# Reading a minibinder's interface with dUTP diphosphatase

The target is dUTP diphosphatase, with the sequence: MRPQRQYHNDAGFDLSTKMPVLIYPGEVIYVATGYYPDKHDIPDGSVGLVFARSSLSKKGLLLANSVGVIDAGYEGEVLVPLWNMSKDTPVVLEEHERIAQIVIVKLEGTSALYAQPPVQAGERGKGGFGSTGKVN

The starting design is a minibinder of 70 residues: MSKFEEYRRRYGKVYDQPYMEHILLLRRGEADDDSPFTPEQIERAEARFEYFISTPEGQRALRRYLGLDD

This is the structural model for those sequences.
């Protein structure tokens, strides 16, 4: 599913659930979005940042990782880790329910931090964790 | 005691990726039924699905997902 903007000048593109989700109280679920970035969606020198929509807090849901970081070259499905912070209330999300948004941001390529060689050669591919771009 | 509290007491914390998604795909006819899941994983998924359909929200979500909501 390709993310869409609500309005032309919006910075964020909506990420939605691929299918219905049940999140028990206190549970973290990596929610599938059906979005697989192509190489032009997050170009070299840019990053995808995944933010919660305001509607999540009304359901007692938070992003477990605060903000998702999707590196350029990530080929996997974007997963959104949702935490149900309620102690006793399960949350149901429907198919295609908007839960997050992705914003594409250009990196400050002149930072000296980027001059350092990376720990691993090559590109990440599909090997990272979903929506956060986090590698454990 | 709620159905969720009973579930948590029986199965402990649930932090793994739920495979309720596989059950949903089977119901839509979009997955093979030769599941690679262990008996324990199947038991947990069935319990989660049973809880899901026991709620009005889950029933509505399932009907919409299956295209049964007129």
């Amino acid at each position: 599913m390709r993310p869409q903007r609500q309005y032309h000048n919006d910075a964020g593109f909506d990420l939605s659930t691929k299918m219905p989700v049940l999140i028990y109280p206190g549970e973290v679920i990596y929610v599938a979005t059906g979005y697989y970035p192509d190489k032009h969606d997050i170009p070299d020198g840019s990053v995808g940042l995944v933010f919660a929509r305001s509607s999540l807090s009304k359901k007692g849901l938070l992003l477990a990782n605060s903000v998702g970081v999707i590196d350029a070259g990530y080929e996997g499905e974007v997963l959104v880790p949702l935490w149900n912070m309620s102690k006793d209330t399960p949350v149901v999300l429907e198919e295609h329910e908007r839960i997050a948004q992705i914003v594409i941001v250009k990196l400050e390529g002149t930072s000296a931090l980027y001059a350092q060689p990376p720990v691993q050669a090559g590109e990440r591919g599909k090997g990272g964790f979903g929506s956060t771009g986090k590698v454990n | 005691m709620s159905k969720f509290e009973e579930y948590r007491r029986r199965y402990g914390k649930v932090y793994d990726q739920p495979y309720m998604e596989h059950i949903l795909l089977l119901r839509r006819g979009e997955a093979d039924d030769d599941s690679p899941f262990t008996p324990e994983q199947i038991e947990r998924a069935e319990a989660r699905f049973e809880y899901f359909i026991s709620t009005p929200e889950g029933q509505r979500a399932l009907r919409r997902y299956l295209g049964l909501d007129d």

The site is a patch of strands and loops on the target. M19, P20, L22, Y24, P90 and V92 offer largely nonpolar surfaces, while E27, E94 and E95 add negative charge. The binder meets them with four helices: helix 1 touches the target's Y24 and P25, helix 2 lies against M19 and P20, helix 3 covers L22 and Y24, and helix 4 reaches V92, E94 and E95.

All structures and binding changes here are computed predictions, not experimental observations. Each mutant carries one or more substitutions in the binder, and is built from and compared with the best design so far, the incumbent.

## Charged contacts and the edges of the site

R28D is predicted to be deleterious. In the incumbent, R28 on helix 2 forms a salt bridge with the target's E95. Aspartate is shorter and oppositely charged, so it plausibly turns an attraction into a repulsion, although the mutant cannot be placed on the target reliably enough to confirm this.

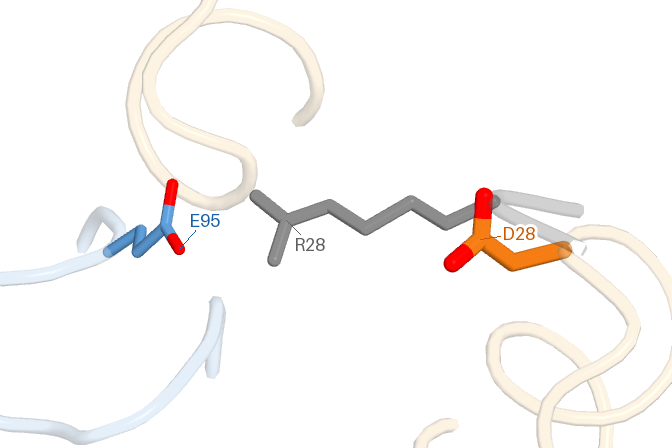
R28D is overlaid on the incumbent's pose beside target E95, with the old side chain in gray, the new one in orange and the target in blue. These views use one predicted model apiece and draw its polar contacts as dashes; only those that persist from model to model count as bonds in the text.

M20V brings a predicted loss. The binder's M20, also on helix 2, rests against target V21 and L22, and the mutant's docking is uncertain. Valine has less reach than methionine and is less comfortable in a helix, either of which could contribute.

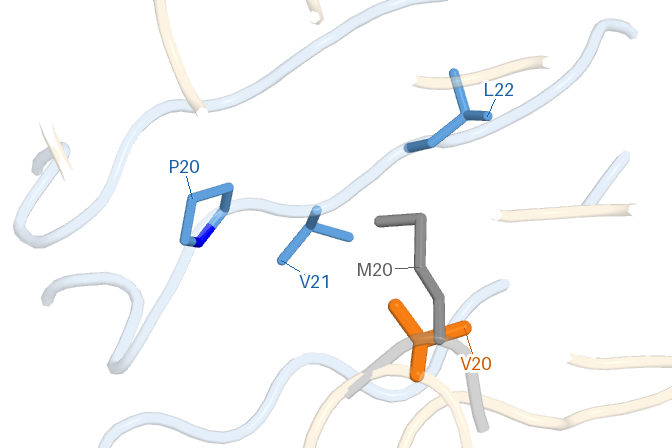
M20V is shown with target P20, V21 and L22.

R64K is predicted to be neutral. On helix 4, arginine both lies against target E94 and forms a salt bridge with it. Lysine keeps the bridge without the packing, and farther away binder F4 leaves target P25 and binder Y7 leaves target Y24. Retaining the positive charge may be enough here, but a tie leaves the incumbent in place.

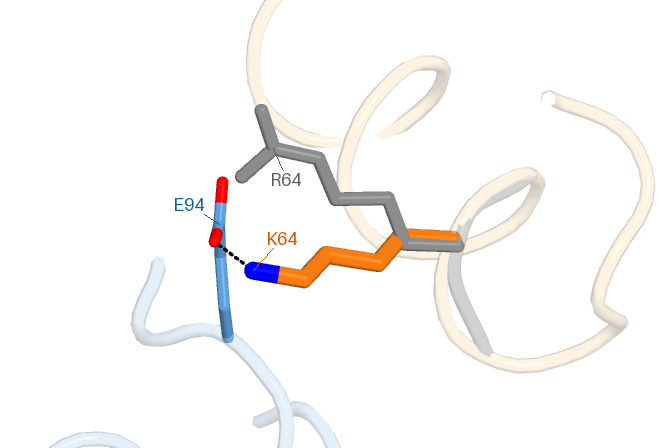
R64K appears next to target E94.

Y15R makes no appreciable predicted difference. The binder's Y15 sits in a loop and only grazes target V28, while arginine finds no lasting partner. The tyrosine appears to offer little at the interface that could be missed.

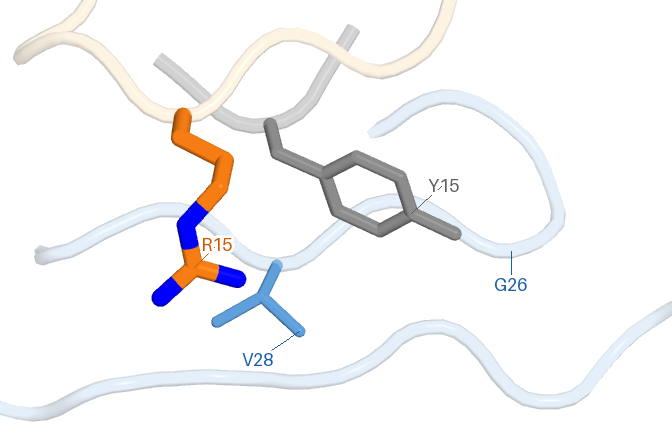
Y15R is drawn near target G26 and V28.

For R8I, the prediction is a loss. The binder's R8, on helix 1, has no stable contact with the target in the incumbent, and the mutant has no dependable bound structure. The contacts do not explain this result.

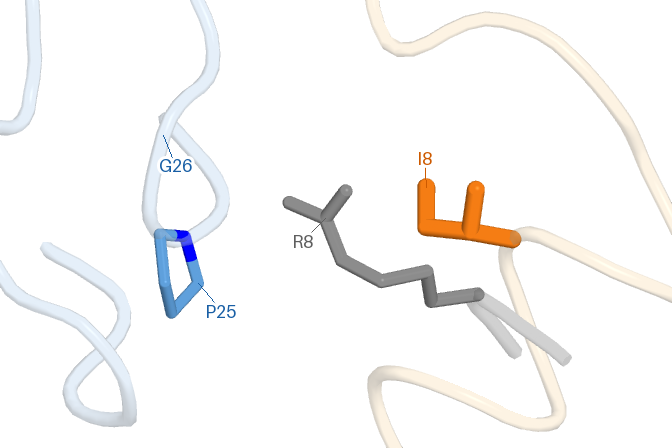
R8I is superimposed on the incumbent's pose near target P25 and G26.

## The central helices and their neighboring loops

M20W/R48F/E57L is predicted to be strongly deleterious. The binder's R48, on helix 3, hydrogen-bonds to the backbone of target L22, leans on Y24 and forms a salt bridge with E27. A phenylalanine side chain can supply neither polar interaction. Meanwhile, tryptophan adds bulk where the binder meets target V21 and L22, and leucine replaces a glutamate lying on target V92. The mutant's placement is unresolved, and the loss cannot be assigned to any one substitution.

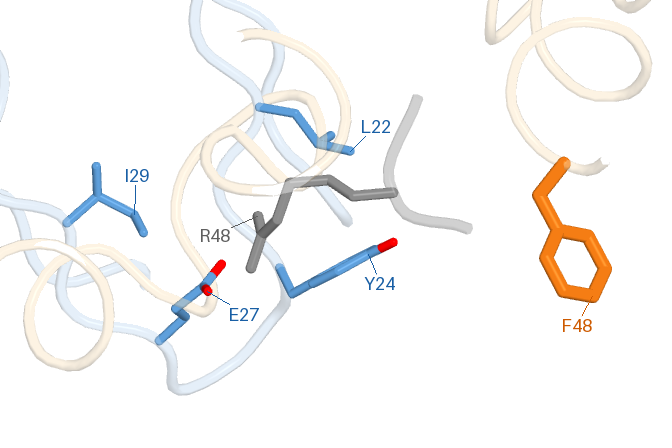
R48F is laid onto the incumbent's pose among target L22, Y24, E27 and I29.

Y15L/L24M/R60V gives a predicted loss. Beforehand, binder Y15 skims target V28, binder L24 sits on target M19 and P20, and binder R60 pairs with target E94. No trustworthy arrangement emerges afterward. Removing the salt bridge and exchanging leucine for a more flexible methionine are both possible causes, but this mutant does not separate its three changes.

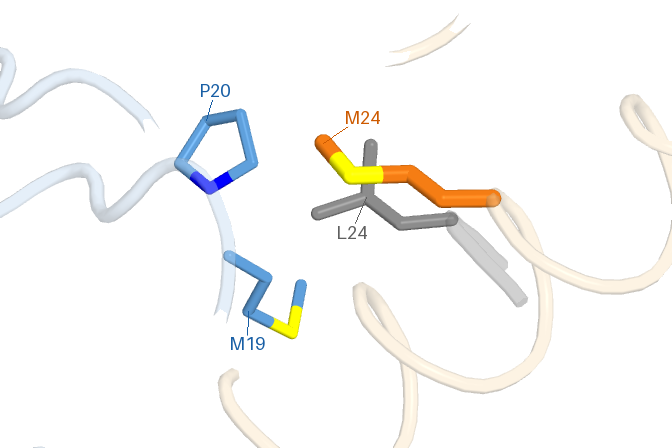
L24M is shown against target M19 and P20.

P18L is predicted to be deleterious. The binder's P18, near the start of helix 2, only brushes target I29, and the leucine mutant cannot be positioned with confidence. So faint a contact explains little. Proline often suits a helix's first turn, so its role may be to set the local backbone shape.

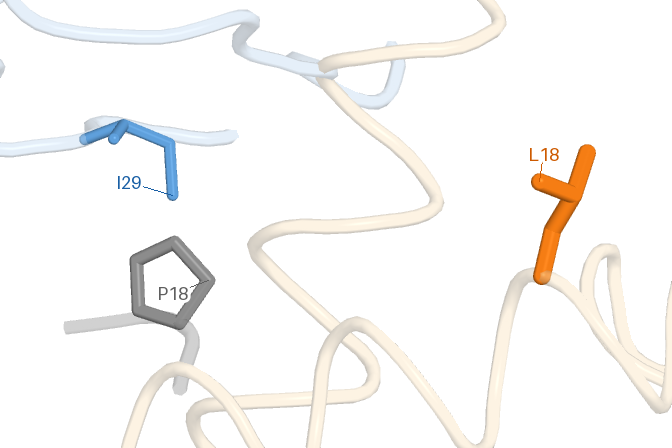
P18L is overlaid on the incumbent's pose beside target I29.

T55L is predicted to be beneficial. In the loop between helices 3 and 4, threonine scarcely reaches target V92, whereas leucine settles against target P90. A larger, wholly nonpolar side chain suits the hydrocarbon ring of a proline, and this seems to outweigh the loss of contact between binder A61 and target E94. The T55L mutant becomes the incumbent.

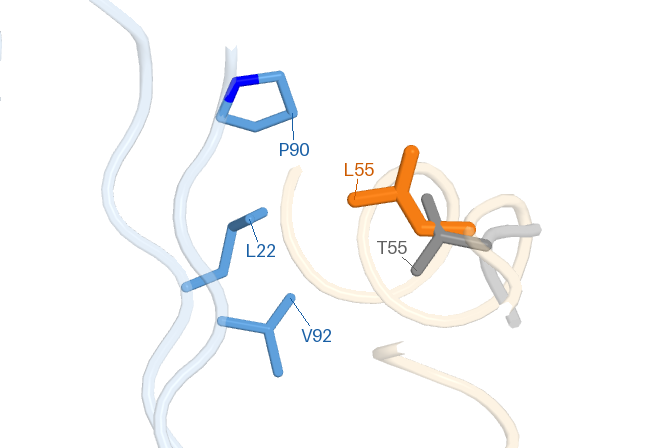
T55L is drawn with target L22, P90 and V92.

L24V/R48K/L55F produces a large predicted loss. Each substitution keeps the broad chemical class, yet the mutant has no reliable placement. Valine shortens the side chain facing target M19 and P20, and phenylalanine enlarges the one on target P90. Lysine keeps the charge but lacks arginine's forked tip, which may be what allows simultaneous bonds to target E27 and the L22 backbone. Shape apparently matters, though the share of each position is unknown.

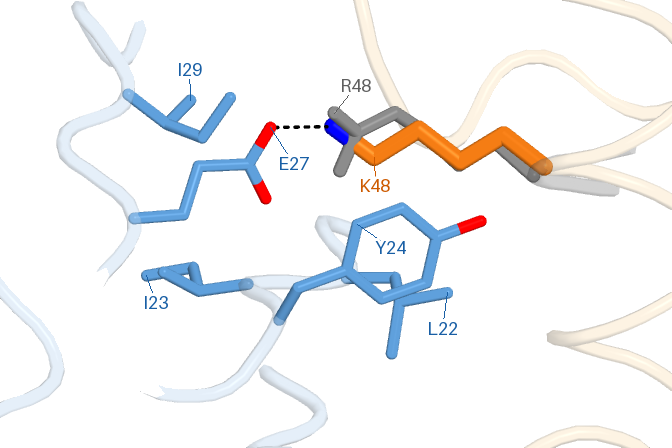
R48K appears among target L22, I23, Y24, E27 and I29.

Y15N yields a predicted gain. The tyrosine makes glancing contact with target V28 and Y30, and asparagine is similarly marginal against I29. The clearer changes are around target Y24: binder E5 gains a hydrogen bond to it, and binder E5 and R8 close against its ring as R48 withdraws. The benefit may therefore be indirect, with a small polar loop residue letting helix 1 sit differently. Y15N joins T55L in the incumbent.

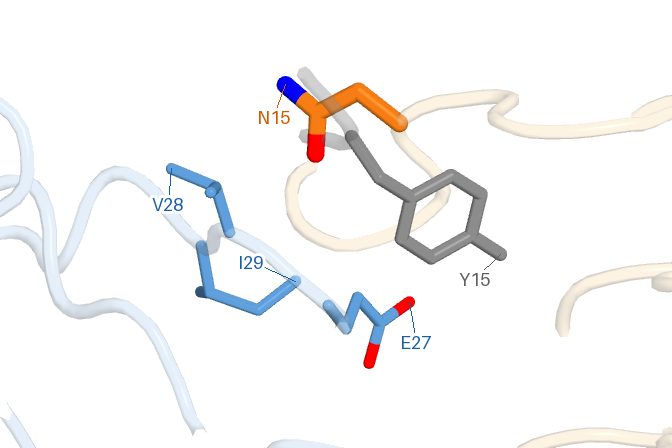
Y15N is shown near target E27, V28 and I29.

## The surface from target M19 to E27

Y51F is predicted to be deleterious. At this helix 3 position, both rings lie against target L22, Y24 and P90. Helix 1 rearranges, however: binder E5 and R8 release target Y24, binder Y7 takes it up, and target P25 gains packing from binder F4 and a backbone hydrogen bond from R8. The hydroxyl is the only chemical difference, and the ring's own contacts do not reveal why it is favored.

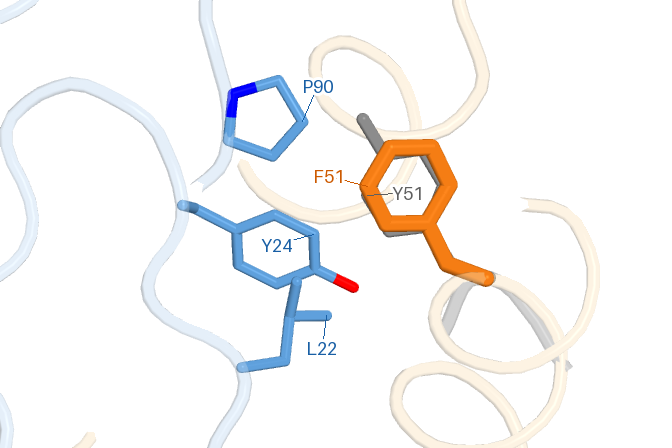
Y51F is drawn against target L22, Y24 and P90.

With L24E comes a large predicted loss. The binder's leucine covers target M19 and P20, but glutamate holds no consistent contact and the binder shifts on the target. Binder E5 and R8 lose target Y24, while R48 returns to it. The likely problem is that a carboxylate prefers water to a methionine and proline surface, which offers nothing to balance its charge.

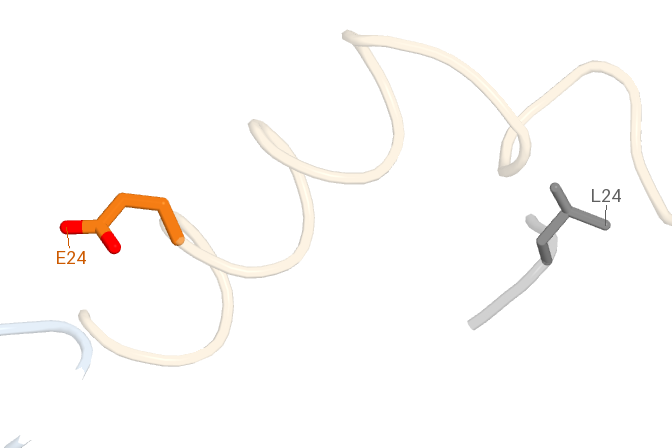
L24E is shown with the incumbent binder laid onto the mutant's pose and no target residue near enough to draw.

R48T results in a predicted loss. Arginine's hydrogen bond to the target L22 backbone and its salt bridge with target E27 both disappear, leaving threonine just within reach of L22. Binder F52 also loses target P20, and a new contact between binder K13 and target E27 does not make up the difference. Short and uncharged, threonine seems unable to stand in for arginine.

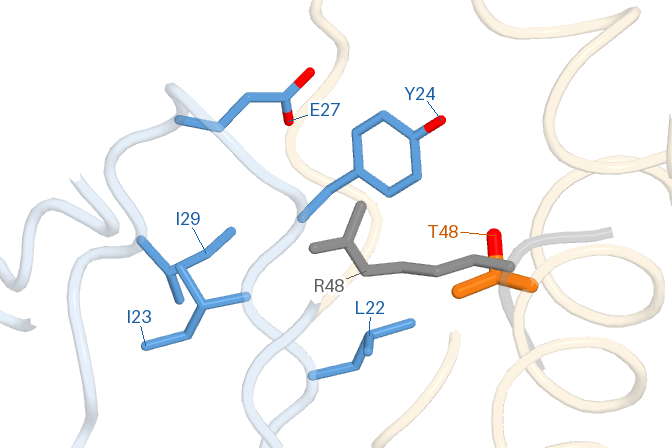
R48T appears with target L22, I23, Y24, E27 and I29.

## Around target Y24 and V92

F4N/R27L/T38S is predicted to be neutral. In the incumbent, binder F4 lies on target L22 and Y24, and asparagine gives that up. Binder positions 27 and 38 have no regular target partner before or after. Target Y24 also loses binder E5 and R8, but gains packing and a backbone hydrogen bond from binder R48, which may compensate. These substitutions are not carried forward.

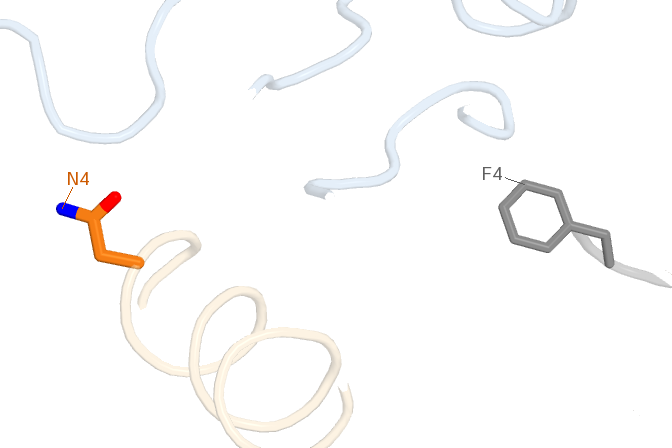
F4N is shown with the incumbent binder superimposed on the mutant's pose and no target residue within drawing range.

Y11P/G12P/R44A is predicted to be beneficial. None of the original residues engages the target steadily. Now both loop prolines rest on target Y24, P11 also meets target E27, and A44 on helix 3 lightly touches Y24. Binder Y7 replaces F4 and E5 at that ring, while binder R8 lies against target P25 and hydrogen-bonds to the backbone of target D88.

Proline rings pack well against aromatic side chains and also stiffen a loop, so both effects may help, although no substitution is tested alone. All three enter the incumbent.

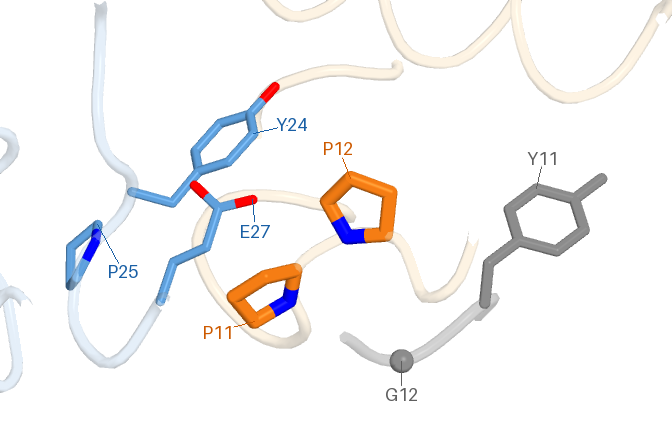
Y11P and G12P are drawn with target Y24, P25 and E27, with the previous binder laid onto the mutant's pose.

E57G leaves predicted binding about where it was. The glutamate on helix 4 rests against target V92, which glycine hardly reaches. That side-chain contact appears dispensable, but with no gain the incumbent keeps E57.

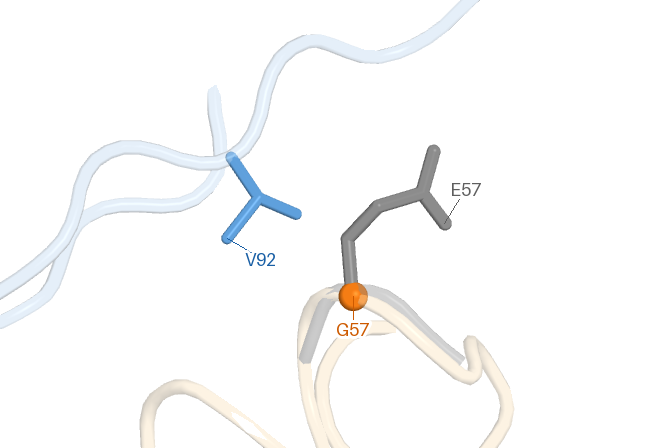
E57G is shown beside target V92.

The prediction for P11Y/H22Y/R27L is a loss. Restoring tyrosine at binder position 11 removes proline's contacts with target Y24 and E27. Binder P12 also leaves Y24 as F4 returns to it, and binder R8 lets go of target P25 and D88. Binder positions 22 and 27 lack steady target contacts in either design, so the loop is the natural suspect, though an effect on helix 2 cannot be excluded.

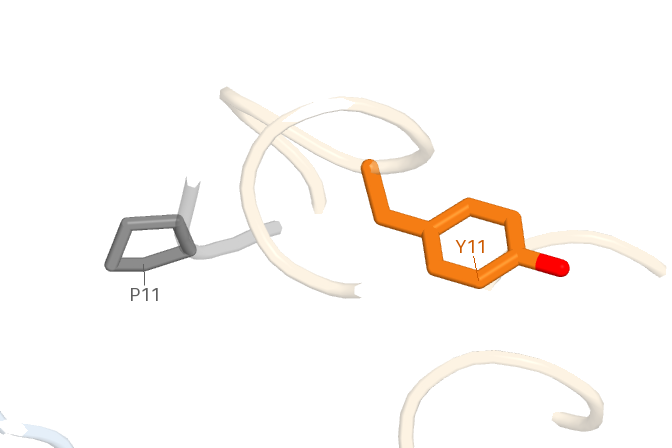
P11Y is shown with the incumbent binder overlaid on the mutant's pose and no target residue close enough to include.

L25Y/R28K/Y51E is predicted to be strongly deleterious. In the incumbent, binder L25 touches target M19, binder R28 pairs with target E95, and binder Y51 spans target L22, Y24 and P90. How the mutant would sit is unclear. Replacing that central ring with a charge looks costly, but the bulkier tyrosine and the shorter lysine may contribute too.

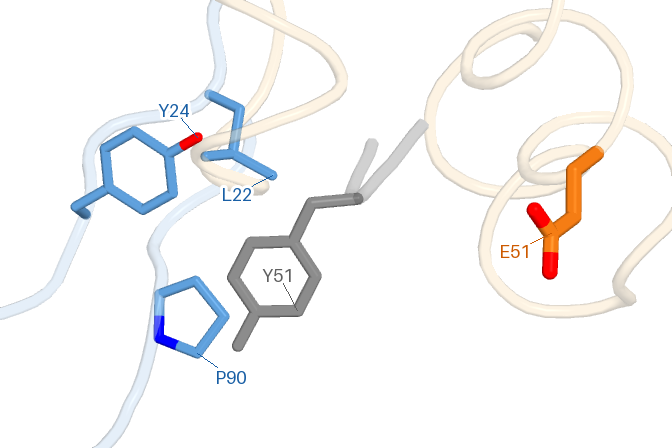
Y51E is laid onto the incumbent's pose among target L22, Y24 and P90.

## The interface as a whole

The best design carries Y11P/G12P/Y15N/R44A/T55L, a large predicted gain over the start, and its interface is modelled with confidence. Its sequence is: MSKFEEYRRRPPKVNDQPYMEHILLLRRGEADDDSPFTPEQIEAAEARFEYFISLPEGQRALRRYLGLDD

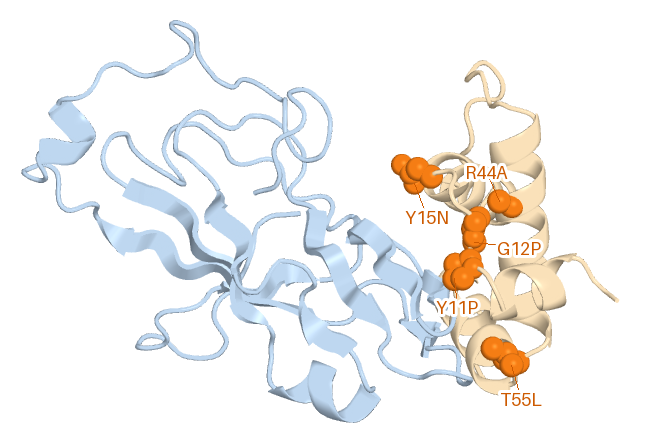
The final complex has the target in pale blue and the binder in pale orange, with side chains that differ from the start as orange spheres.

The predictions favor nonpolar side chains over the target's nonpolar surface. Binder L24 covers target M19, binder Y51 spans target L22, Y24 and P90, and binder L55 extends the cover on P90. Single substitutions support all three, including a preference for tyrosine over phenylalanine at position 51. Binder L25, F52 and Y65 also pack against the site, though their individual contributions are untested.

Beside that surface, they favor positive charges facing the target's glutamates. Binder R48 engages target E27 and the L22 backbone, binder R28 pairs with target E95, and either arginine or lysine at binder position 64 serves for target E94. In the loop after helix 1, the preferred arrangement has asparagine at 15 and prolines at 11 and 12 against target Y24, the prolines having been favored together with A44.

The changes to avoid, on these predictions, are an acidic residue at binder position 24 or 28, and probably 51, or a short, uncharged replacement for R48. Sparse contacts are no guarantee of freedom either: R8I and P18L are predicted losses at positions that initially have little to do with the target, and so is M20V, although that methionine is not among the final contacts. Binder position 57, and apparently position 4, are more forgiving.